# Tuning a nanobody against a DUF6455 family protein

A single phenylalanine supplies the only aromatic ring in this binding site, on a mostly helical surface of aliphatic, polar and charged side chains. The target is a DUF6455 family protein from Phyllobacteriaceae, possibly one domain of it, and the binder is a 117-residue nanobody. Every structure here is a computed model, and every outcome is a prediction drawn from those models.

Target sequence: MKFQNFISRIDRHADLFNKMTEKLGVREDLADMNNVGPVSRRAALRCLSCANADDCENWLDKRTEPEEAPSYCRNRGLFARLKAAHPLHQE

Starting nanobody: QVQLVESGGGLVQPGGSLRLSCAASRSIFIFETMGWYRQAPGKERESVASHRFIGTTKYADSVKGRFTISRDNAKNTVYLQMNSLKPEDTAVYYCTTSWGYSSPKSWGQGTQVTVSS

In silico complex, binder last:
């Protein structure tokens, strides 16, 4: 069942991305971007190609409202820009 | 905030088919899930089908083999093809989005499906 294992891995990375955006408080900002389609595809590719899923999961488990993504997160720049552009969204 | 607009509901005889459509007001993020819930009179809302753009498609056991969820990415639209309909499929069907396979974030207004014997 190689295809099913591949789909399961994709679902895992998607869930980690969604948890990261929730905990960073940028989920709504991401969804409301003017150019969300191209940005979403690039962000997804960065996350799906990430080799640090175990570290990412452990990092997220230990934190409730982190100020920034971990240094190895390939989407850290995107998340930082979203936080800077919409600070009131994060009350 | 995304708006979701359902269509395609109606009255159908047992054994018949219907195709529900749901159009979203914006592009759906690739890790978001679109899906269908239903609520029969006197019952709680229940998940029927869900589809993550890249990832898993899930169905409730009661509809497996009869219902198929699909999408048209160019139109930001998801479909629910419902075949071999039974009276117990009678419900208001809601289109949803969520950031996972639980707790939908957004809901449409609902479309009534009535399967009358």
């Amino acid at each position: 069942m190689k295809f099913q294992n591949f789909i399961s891995r994709i679902d895992r990375h998607a869930d980690l991305f969604n948890k990261m955006t929730e905990k960073l408080g940028v989920r709504e900002d991401l969804a409301d971007m003017n150019n969300v389609g191209p940005v979403s595809r690039r962000a997804a590719l960065r996350c799906l190609s990430c080799a640090n899923a175990d570290d990412c999961e452990n990092w997220l488990d230990k934190r409730t409202e982190p100020e920034e993504a971990p240094s190895y997160c390939r989407n850290r720049g995107l998340f930082a820009r979203l936080k800077a552009a919409h600070p009131l969204h994060q009350e | 905030q995304v708006q979701l607009v359902e269509s395609g509901g109606g009255l159908v005889q047992p054994g018949g088919s219907l195709r529900l459509s749901c159009a979203a007001s914006r592009s759906i993020f690739i890790f978001e899930t679109m899906g269908w819930y239903r609520q029969a009179p006197g019952k709680e809302r229940e998940s029927v089908a869900s589809h993550r753009f890249i990832g898993t498609t899930k169905y409730a056991d009661s509809v497996k083999g009869r219902f198929t969820i699909s999408r048209d990415n160019a139109k930001n639209t998801v479909y629910l093809q419902m075949n071999s309909l039974k009276p117990e499929d009678t419900a208001v069907y809601y289109c949803t989005t969520s950031w996972g396979y639980s707790s939908p974030k957004s809901w449409g207004q609902g479309t009534q499906v009535t399967v009358s014997s």

Numbering runs sequentially along each chain, without an antibody scheme. Each design mutates the template, meaning the best binder so far, and is compared with it.

At the start, the binder's CDR1 lays Phe29 and Phe31 against the target's Phe17. In CDR2, Arg52 pairs with the target's Asp11 and Asp15, while Trp99 of CDR3 meets the target's Asn18 and Arg27.

## 1. I30N + G55M + W99E

The interface after I30N + G55M + W99E is predicted to be far less stable. In the template, Ile30 rests against the target's Ser40, Gly55 of CDR2 skims the helix bearing its Asp11, and Trp99 covers its Asn18 and Arg27. The variant cannot be placed reliably, so the cost of losing two hydrophobic side chains cannot be separated from that of filling the space beside the glycine.

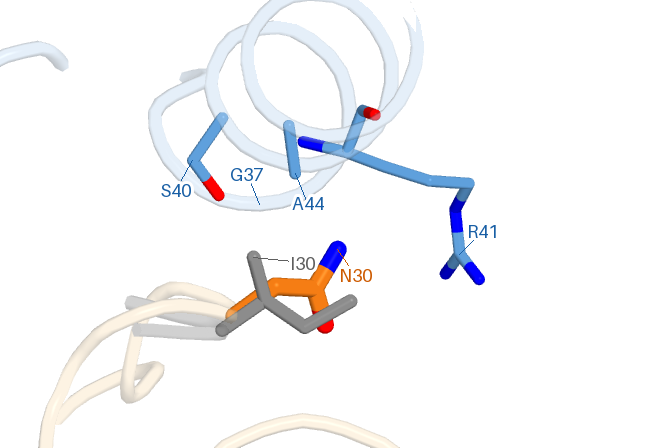
I30N near the target's Ser40, Arg41 and Ala44, with the old side chain gray, the new one orange and target residues blue. Only one of the repeated predictions is pictured each time, with dashes for its possible hydrogen bonds; some don't hold up in repeat predictions, and the text doesn't count them.

## 2. R52K + W99S

The R52K + W99S variant is expected to bind less tightly than the template. Arg52 forms salt bridges with the target's Asp11 and Asp15, whereas lysine reaches only Asp15. Ser99 keeps its backbone hydrogen bond to the target's Asn18 but no longer packs against it. A new salt bridge from the binder's Glu32 to the target's Arg27 apparently does not compensate.

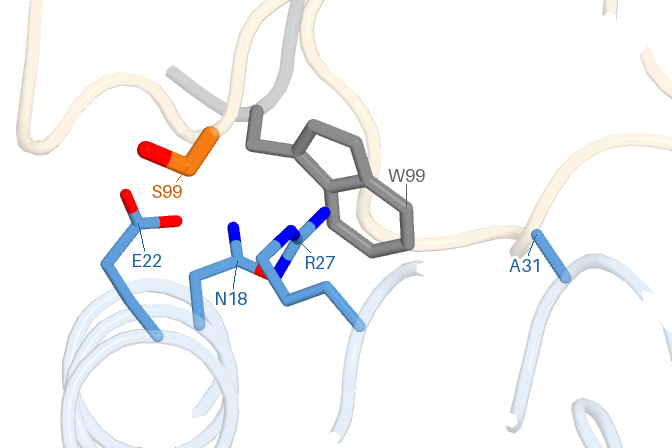
W99S beside the target's Asn18, Glu22 and Arg27.

## 3. K58T + Y101F + K105I

Predicted binding after K58T + Y101F + K105I deteriorates sharply. Lys58 in CDR2 and Tyr101 and Lys105 in CDR3 have no lasting hold on the target, and the variant has no dependable bound model. The contacts leave this loss unexplained.

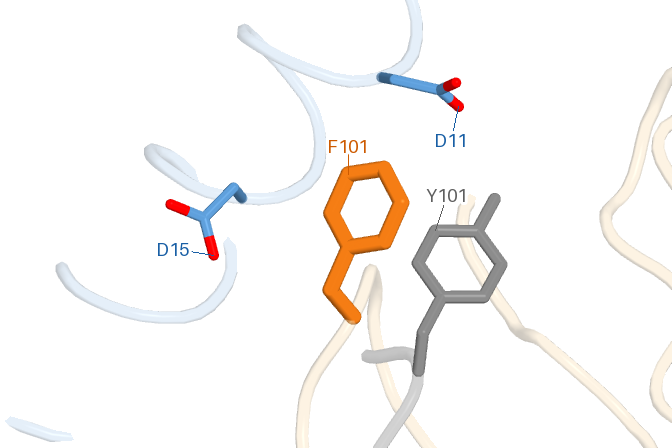
Y101F with the target's Asp11 and Asp15.

## 4. I30S + I54L + K105P

My read on I30S + I54L + K105P is a probable loss in modeled affinity. Ser30 keeps the backbone hydrogen bond to the target's Ser40 but gives up isoleucine's packing there. Leu54 in CDR2 only grazes the target's Ile10, which Ile54 rests against, and position 105 stays out of contact. Thinner hydrophobic packing is a plausible cause.

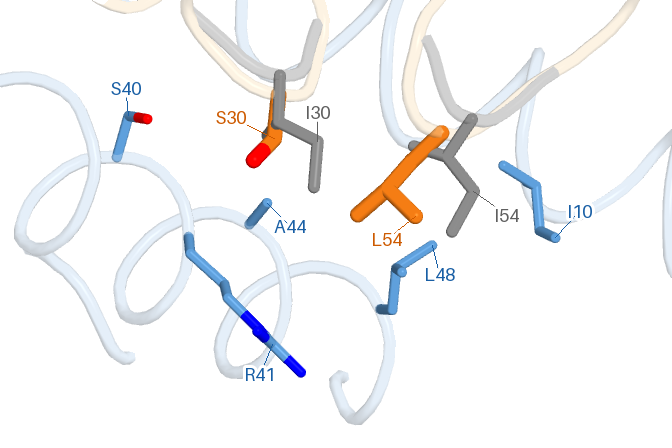
I30S and I54L among the target's Ile10, Ser40, Ala44 and Leu48.

## 5. F29W + F53Y + T56H

With F29W + F53Y + T56H in place, predicted binding is stronger, and this design becomes the template. Trp29 keeps phenylalanine's contacts with the target's Phe17, Leu30 and Ser40, extends to Val36 and Val39, and hydrogen-bonds to the Leu30 backbone. In CDR2, His56 preserves threonine's hydrogen bonds to the target's Asp11 and adds packing, while position 53 has no steady contact before or after. Either the indole or the imidazole could help, but neither is tested alone.

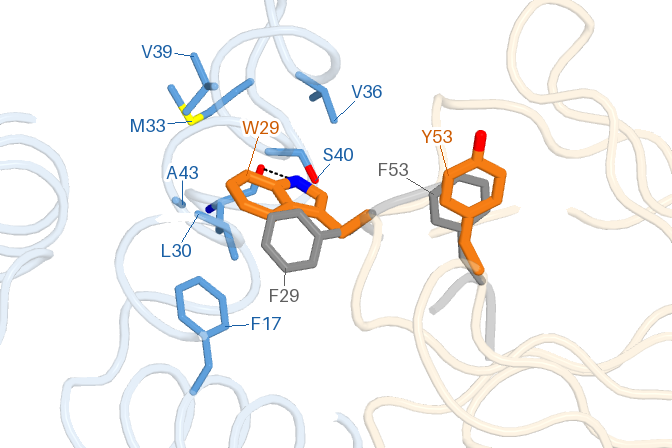
F29W and F53Y, with the target's Phe17, Leu30, Val36 and Val39.

## 6. F31I

The modeled interface after F31I is plausibly far less stable. Phe31 fills a hydrophobic hollow lined by the target's Ala14, Phe17, Ala44, Cys47 and Leu48, and its backbone bonds to Asn18. The isoleucine variant has no trustworthy placement. A shorter, β-branched side chain probably cannot fill the space of a flat ring.

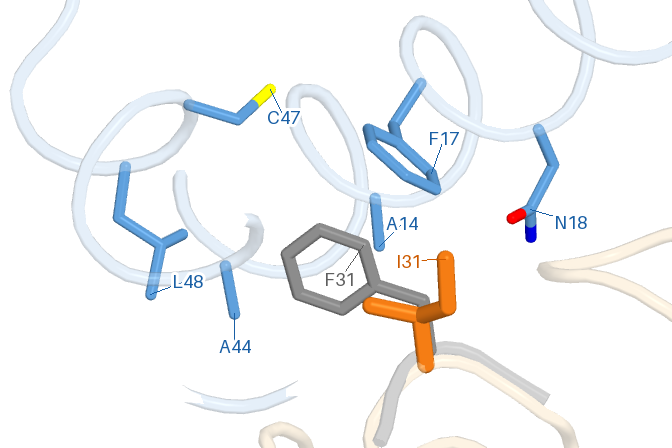
F31I laid onto the earlier design's pose, among the target's Ala14, Phe17, Ala44 and Leu48.

## 7. F31S

The F31S variant is predicted to bind far less tightly than the template, and its position on the target is uncertain. Serine removes the ring from the same hollow and offers a hydroxyl to largely nonpolar walls, which likely leaves the pocket unfilled.

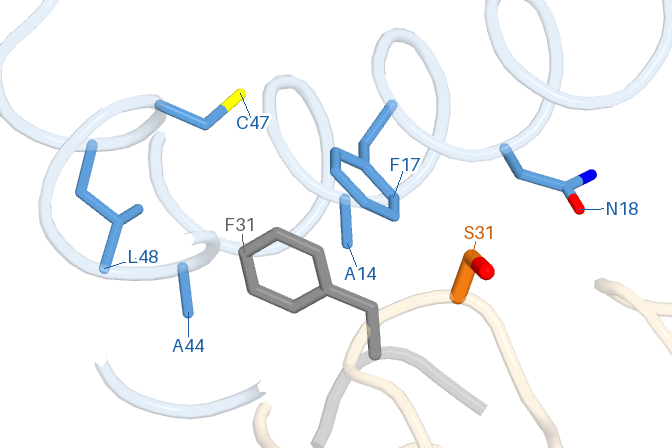
F31S with the target's Ala14, Phe17, Cys47 and Leu48.

## 8. W29I

Computed binding after W29I deteriorates greatly. Ile29 leaves the patch around the target's Phe17, Leu30 and Ser40 and touches only its Ala31. The binder's Ile30 and His56 also lose their backbone hydrogen bonds to the target. This suggests that an aromatic ring at 29 helps seat the whole binder.

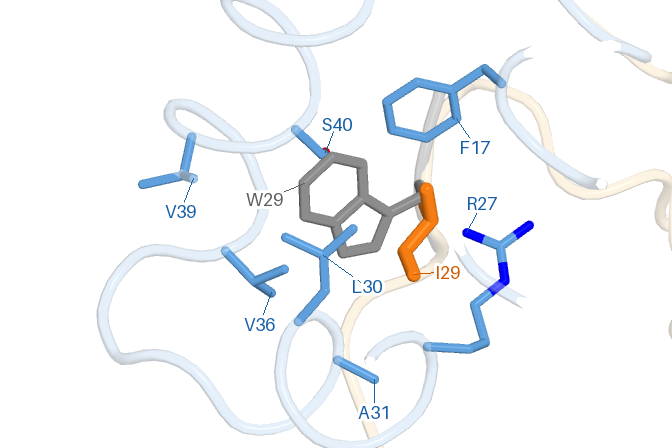
W29I near the target's Phe17, Leu30, Ala31 and Ser40.

## 9. H56M

For H56M, the prediction is a probable loss in affinity. Methionine packs against the target's Ile7 and Asp11 and keeps the backbone hydrogen bond to Asp11, but histidine's side-chain bond is gone. Extra hydrophobic contact seems a poor trade for a donor beside a carboxylate.

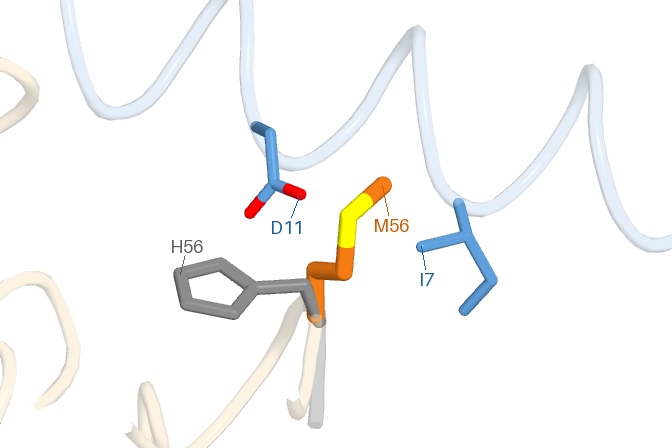
H56M beside the target's Ile7 and Asp11.

## 10. T33I

With T33I in place, binding is expected to be stronger, and the mutation joins the template. Neither side chain at this CDR1 position makes steady contact with the target. Nearby, the binder's Ser27 gains hydrogen bonds to the target's Asn35, and Trp29 trades its contacts with the target's Val36, Val39 and Leu30 backbone for a bond to Asn18. Isoleucine may act indirectly, by adjusting how CDR1 sits.

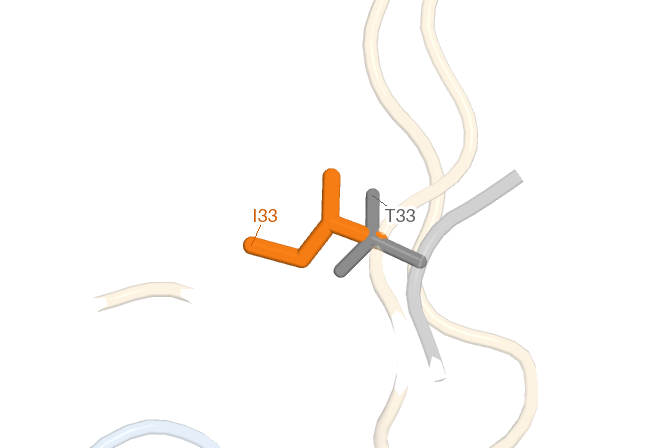
T33I, with no target residue close enough to be drawn.

## 11. E32Y

The interface after E32Y is plausibly much less stable in the prediction. Glu32 of CDR1 only brushes the target's Asn18, whereas tyrosine packs against it. However, the binder's Ser27 loses its bonds to the target's Asn35, and Arg26 leaves the target's Ala31. The bulky ring may gain its contact by displacing the loop.

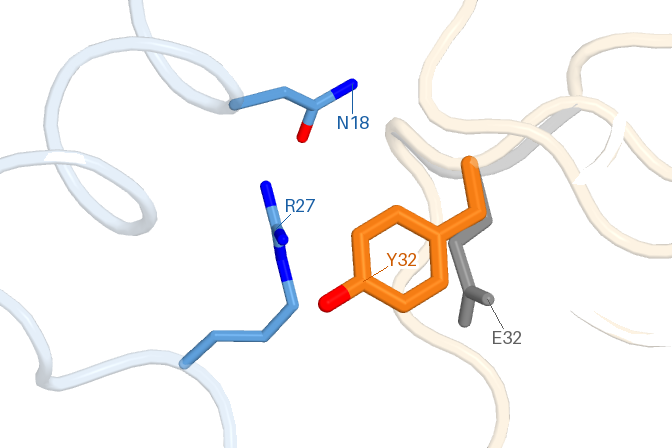
E32Y near the target's Asn18 and Arg27.

## 12. R52H

The R52H variant is computed to bind far less tightly than the template, with no reliable bound arrangement. Arg52 lies against the target's Ala14 and spans its Asp11 and Asp15. Histidine is shorter and mostly neutral, so it is unlikely to replace those salt bridges.

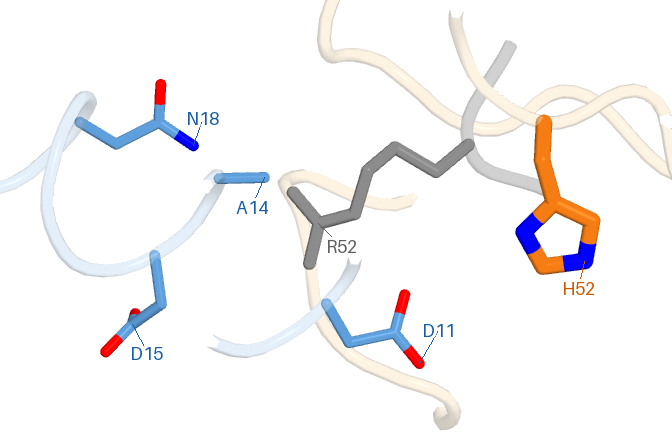
R52H facing the target's Asp11, Ala14 and Asp15.

## 13. I30L + F31D + G55P

Predicted binding after I30L + F31D + G55P falls steeply, and the variant cannot be positioned with confidence. Leucine reshapes a side chain resting on the target's Ser40 and Arg41, proline stiffens CDR2, and aspartate puts a charge where Phe31 fills the hollow. The other substitutions at 31 make aspartate a likely contributor, though it is not isolated.

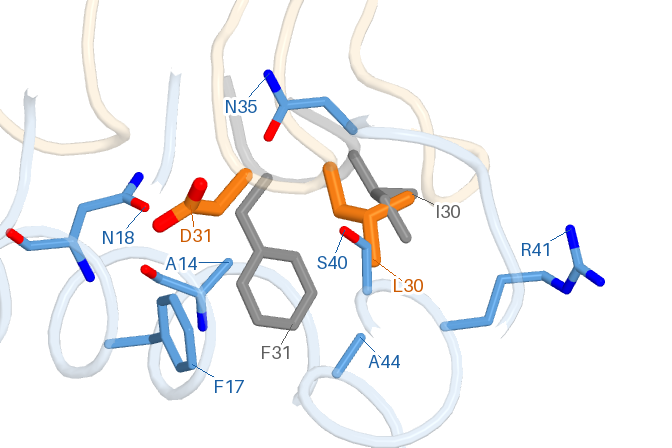
F31D and I30L laid onto the earlier design's pose, near the target's Phe17, Ser40, Arg41 and Ala44.

## 14. H56S

My reading of H56S is a probable drop in predicted affinity. Serine keeps the backbone and side-chain hydrogen bonds to the target's Asp11 but loses histidine's packing, and CDR1 lets go of the target's Asn35. Taken with methionine, this suggests that position 56 benefits from both a donor and some bulk.

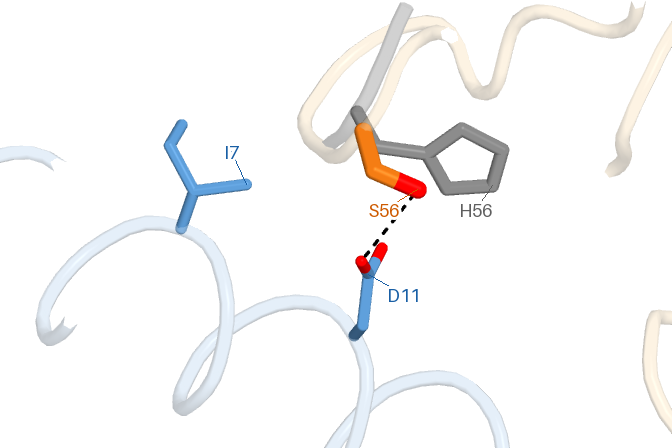
H56S beside the target's Ile7 and Asp11.

## 15. F31L

With F31L in place, modeled binding is weaker than for the template. Leucine still meets the target's Ala14, Phe17 and Ala44 and keeps the backbone bond to Asn18, but it misses Leu48. It appears to mimic phenylalanine better than isoleucine does, while still underfilling the hollow.

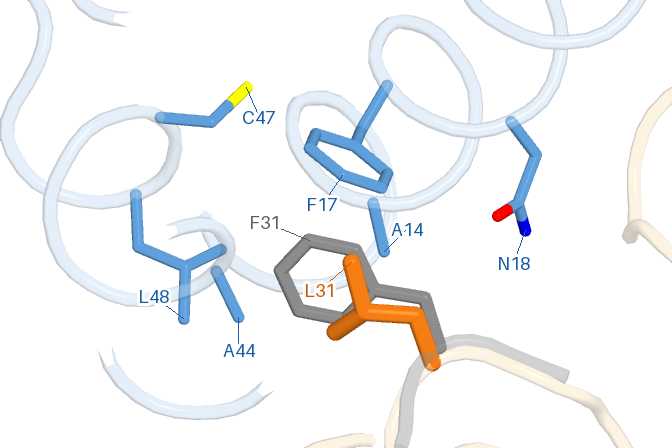
F31L among the target's Ala14, Phe17, Ala44 and Leu48.

## 16. W29F + Y101I

The interface after W29F + Y101I is predicted to be more stable, making this the new template. Phe29 retains tryptophan's packing against the target's Phe17, Leu30, Asn35 and Ser40, without the bond to Asn18. Tyr101, which by now contacts the target's Asn18, Lys19, Glu22 and Arg27, gives way to an isoleucine that only skims its Asp15.

Meanwhile, the binder's Ile30 reaches the target's Val36, and Trp99 reaches the target's Leu30. The smaller side chains may let their neighbors settle closer, but neither mutation can take the credit alone.

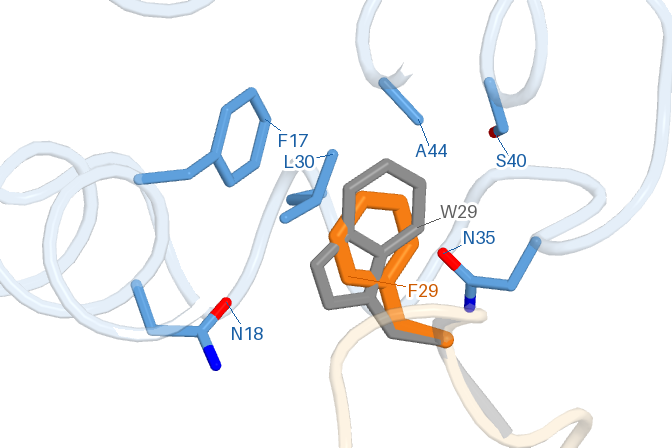
W29F against the target's Phe17, Leu30, Asn35 and Ser40.

## 17. I28V + H56S

The I28V + H56S variant is expected to bind far less tightly than the template. Ile28 in CDR1 lightly touches the target's Asn35 and Val36, while valine makes no steady contact. Ser56 again gives up packing against the target's Asp11, and the binder's Ser27 loses its bonds to the target backbone at Met33 and Asn35. H56S is unfavorable alone in design 14, and valine may add to the cost.

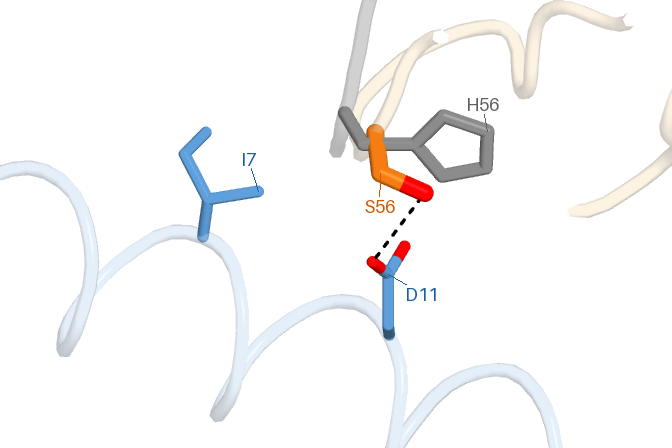
H56S with the target's Ile7 and Asp11.

## 18. Y53F + T57P

Computed binding after Y53F + T57P deteriorates substantially. Neither CDR2 position holds the target before or after. The binder's Lys58 gains a salt bridge to the target's Asp11, but Ser27 loses its bonds to the target backbone and Phe29 leaves the target's Asn35. Proline might distort CDR2 and tilt the binder, though the contacts do not establish a cause.

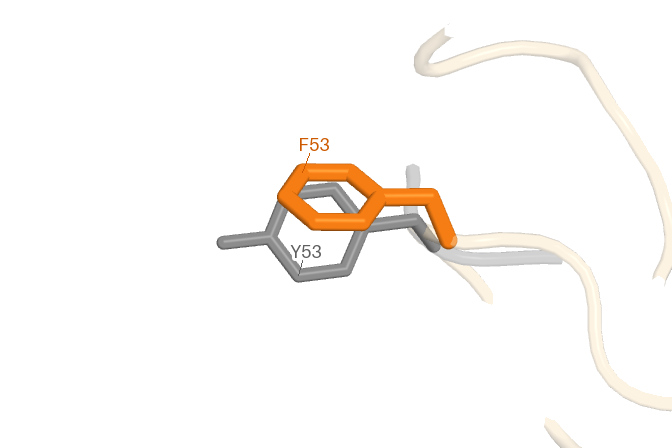
Y53F, with no target residue near enough to be drawn.

## 19. S27Y + I28P

I read S27Y + I28P as a probable large loss in predicted affinity. Ser27 hydrogen-bonds to the target's Asn35 and to its backbone at Met33 and Asn35, with Ile28 alongside. The variant yields no dependable complex. Tyrosine may be too large for this close fit, and proline may restrict the loop.

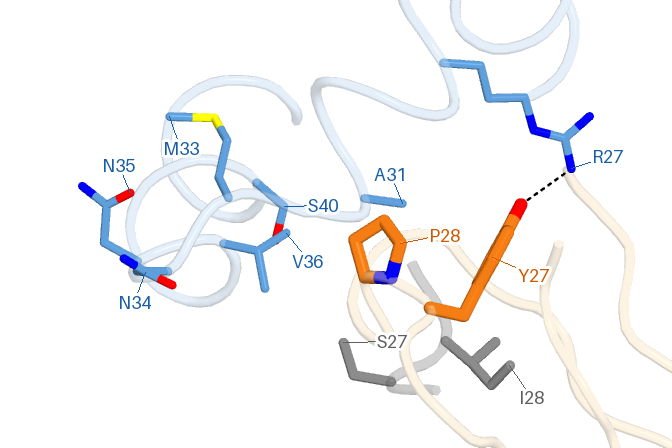
S27Y and I28P beside the target's Met33, Asn34, Asn35 and Val36.

## What this target wants

The best binder is design 16, predicted to bind far better than the start, with a confidently modeled interface. It carries T33I, F53Y, T56H and Y101I, with position 29 back to phenylalanine.

Final nanobody: QVQLVESGGGLVQPGGSLRLSCAASRSIFIFEIMGWYRQAPGKERESVASHRYIGHTKYADSVKGRFTISRDNAKNTVYLQMNSLKPEDTAVYYCTTSWGISSPKSWGQGTQVTVSS

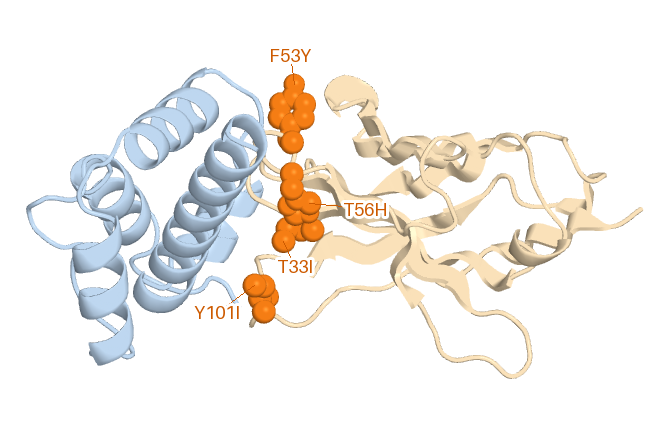
The final complex, with the target pale blue, the binder pale orange and side chains that differ from the start as orange spheres.

The predictions favor two aromatic rings in CDR1 against the target's Phe17. Binder position 31 prefers phenylalanine, which reaches the target's Leu48, and position 29 accepts phenylalanine or tryptophan. In CDR2, they favor Arg52 spanning the target's Asp11 and Asp15, with His56 both bonding to and packing against Asp11.

Around this core, the favored binder has a small, polar Ser27 at the target's Asn35 loop, a hydrophobic Ile30 by its Val36, and Trp99 over its Asn18, Arg27 and Leu30, although these are changed only in combinations. Ile33 helps in the models without steady target contact.

The predictions argue against aliphatic replacements for either CDR1 ring, polar residues at 31, histidine at 52 and tyrosine at 32. Every design that adds a proline also fares worse, though always alongside other mutations. Above all, a new contact rarely seems worthwhile if it loosens CDR1's hold on the target.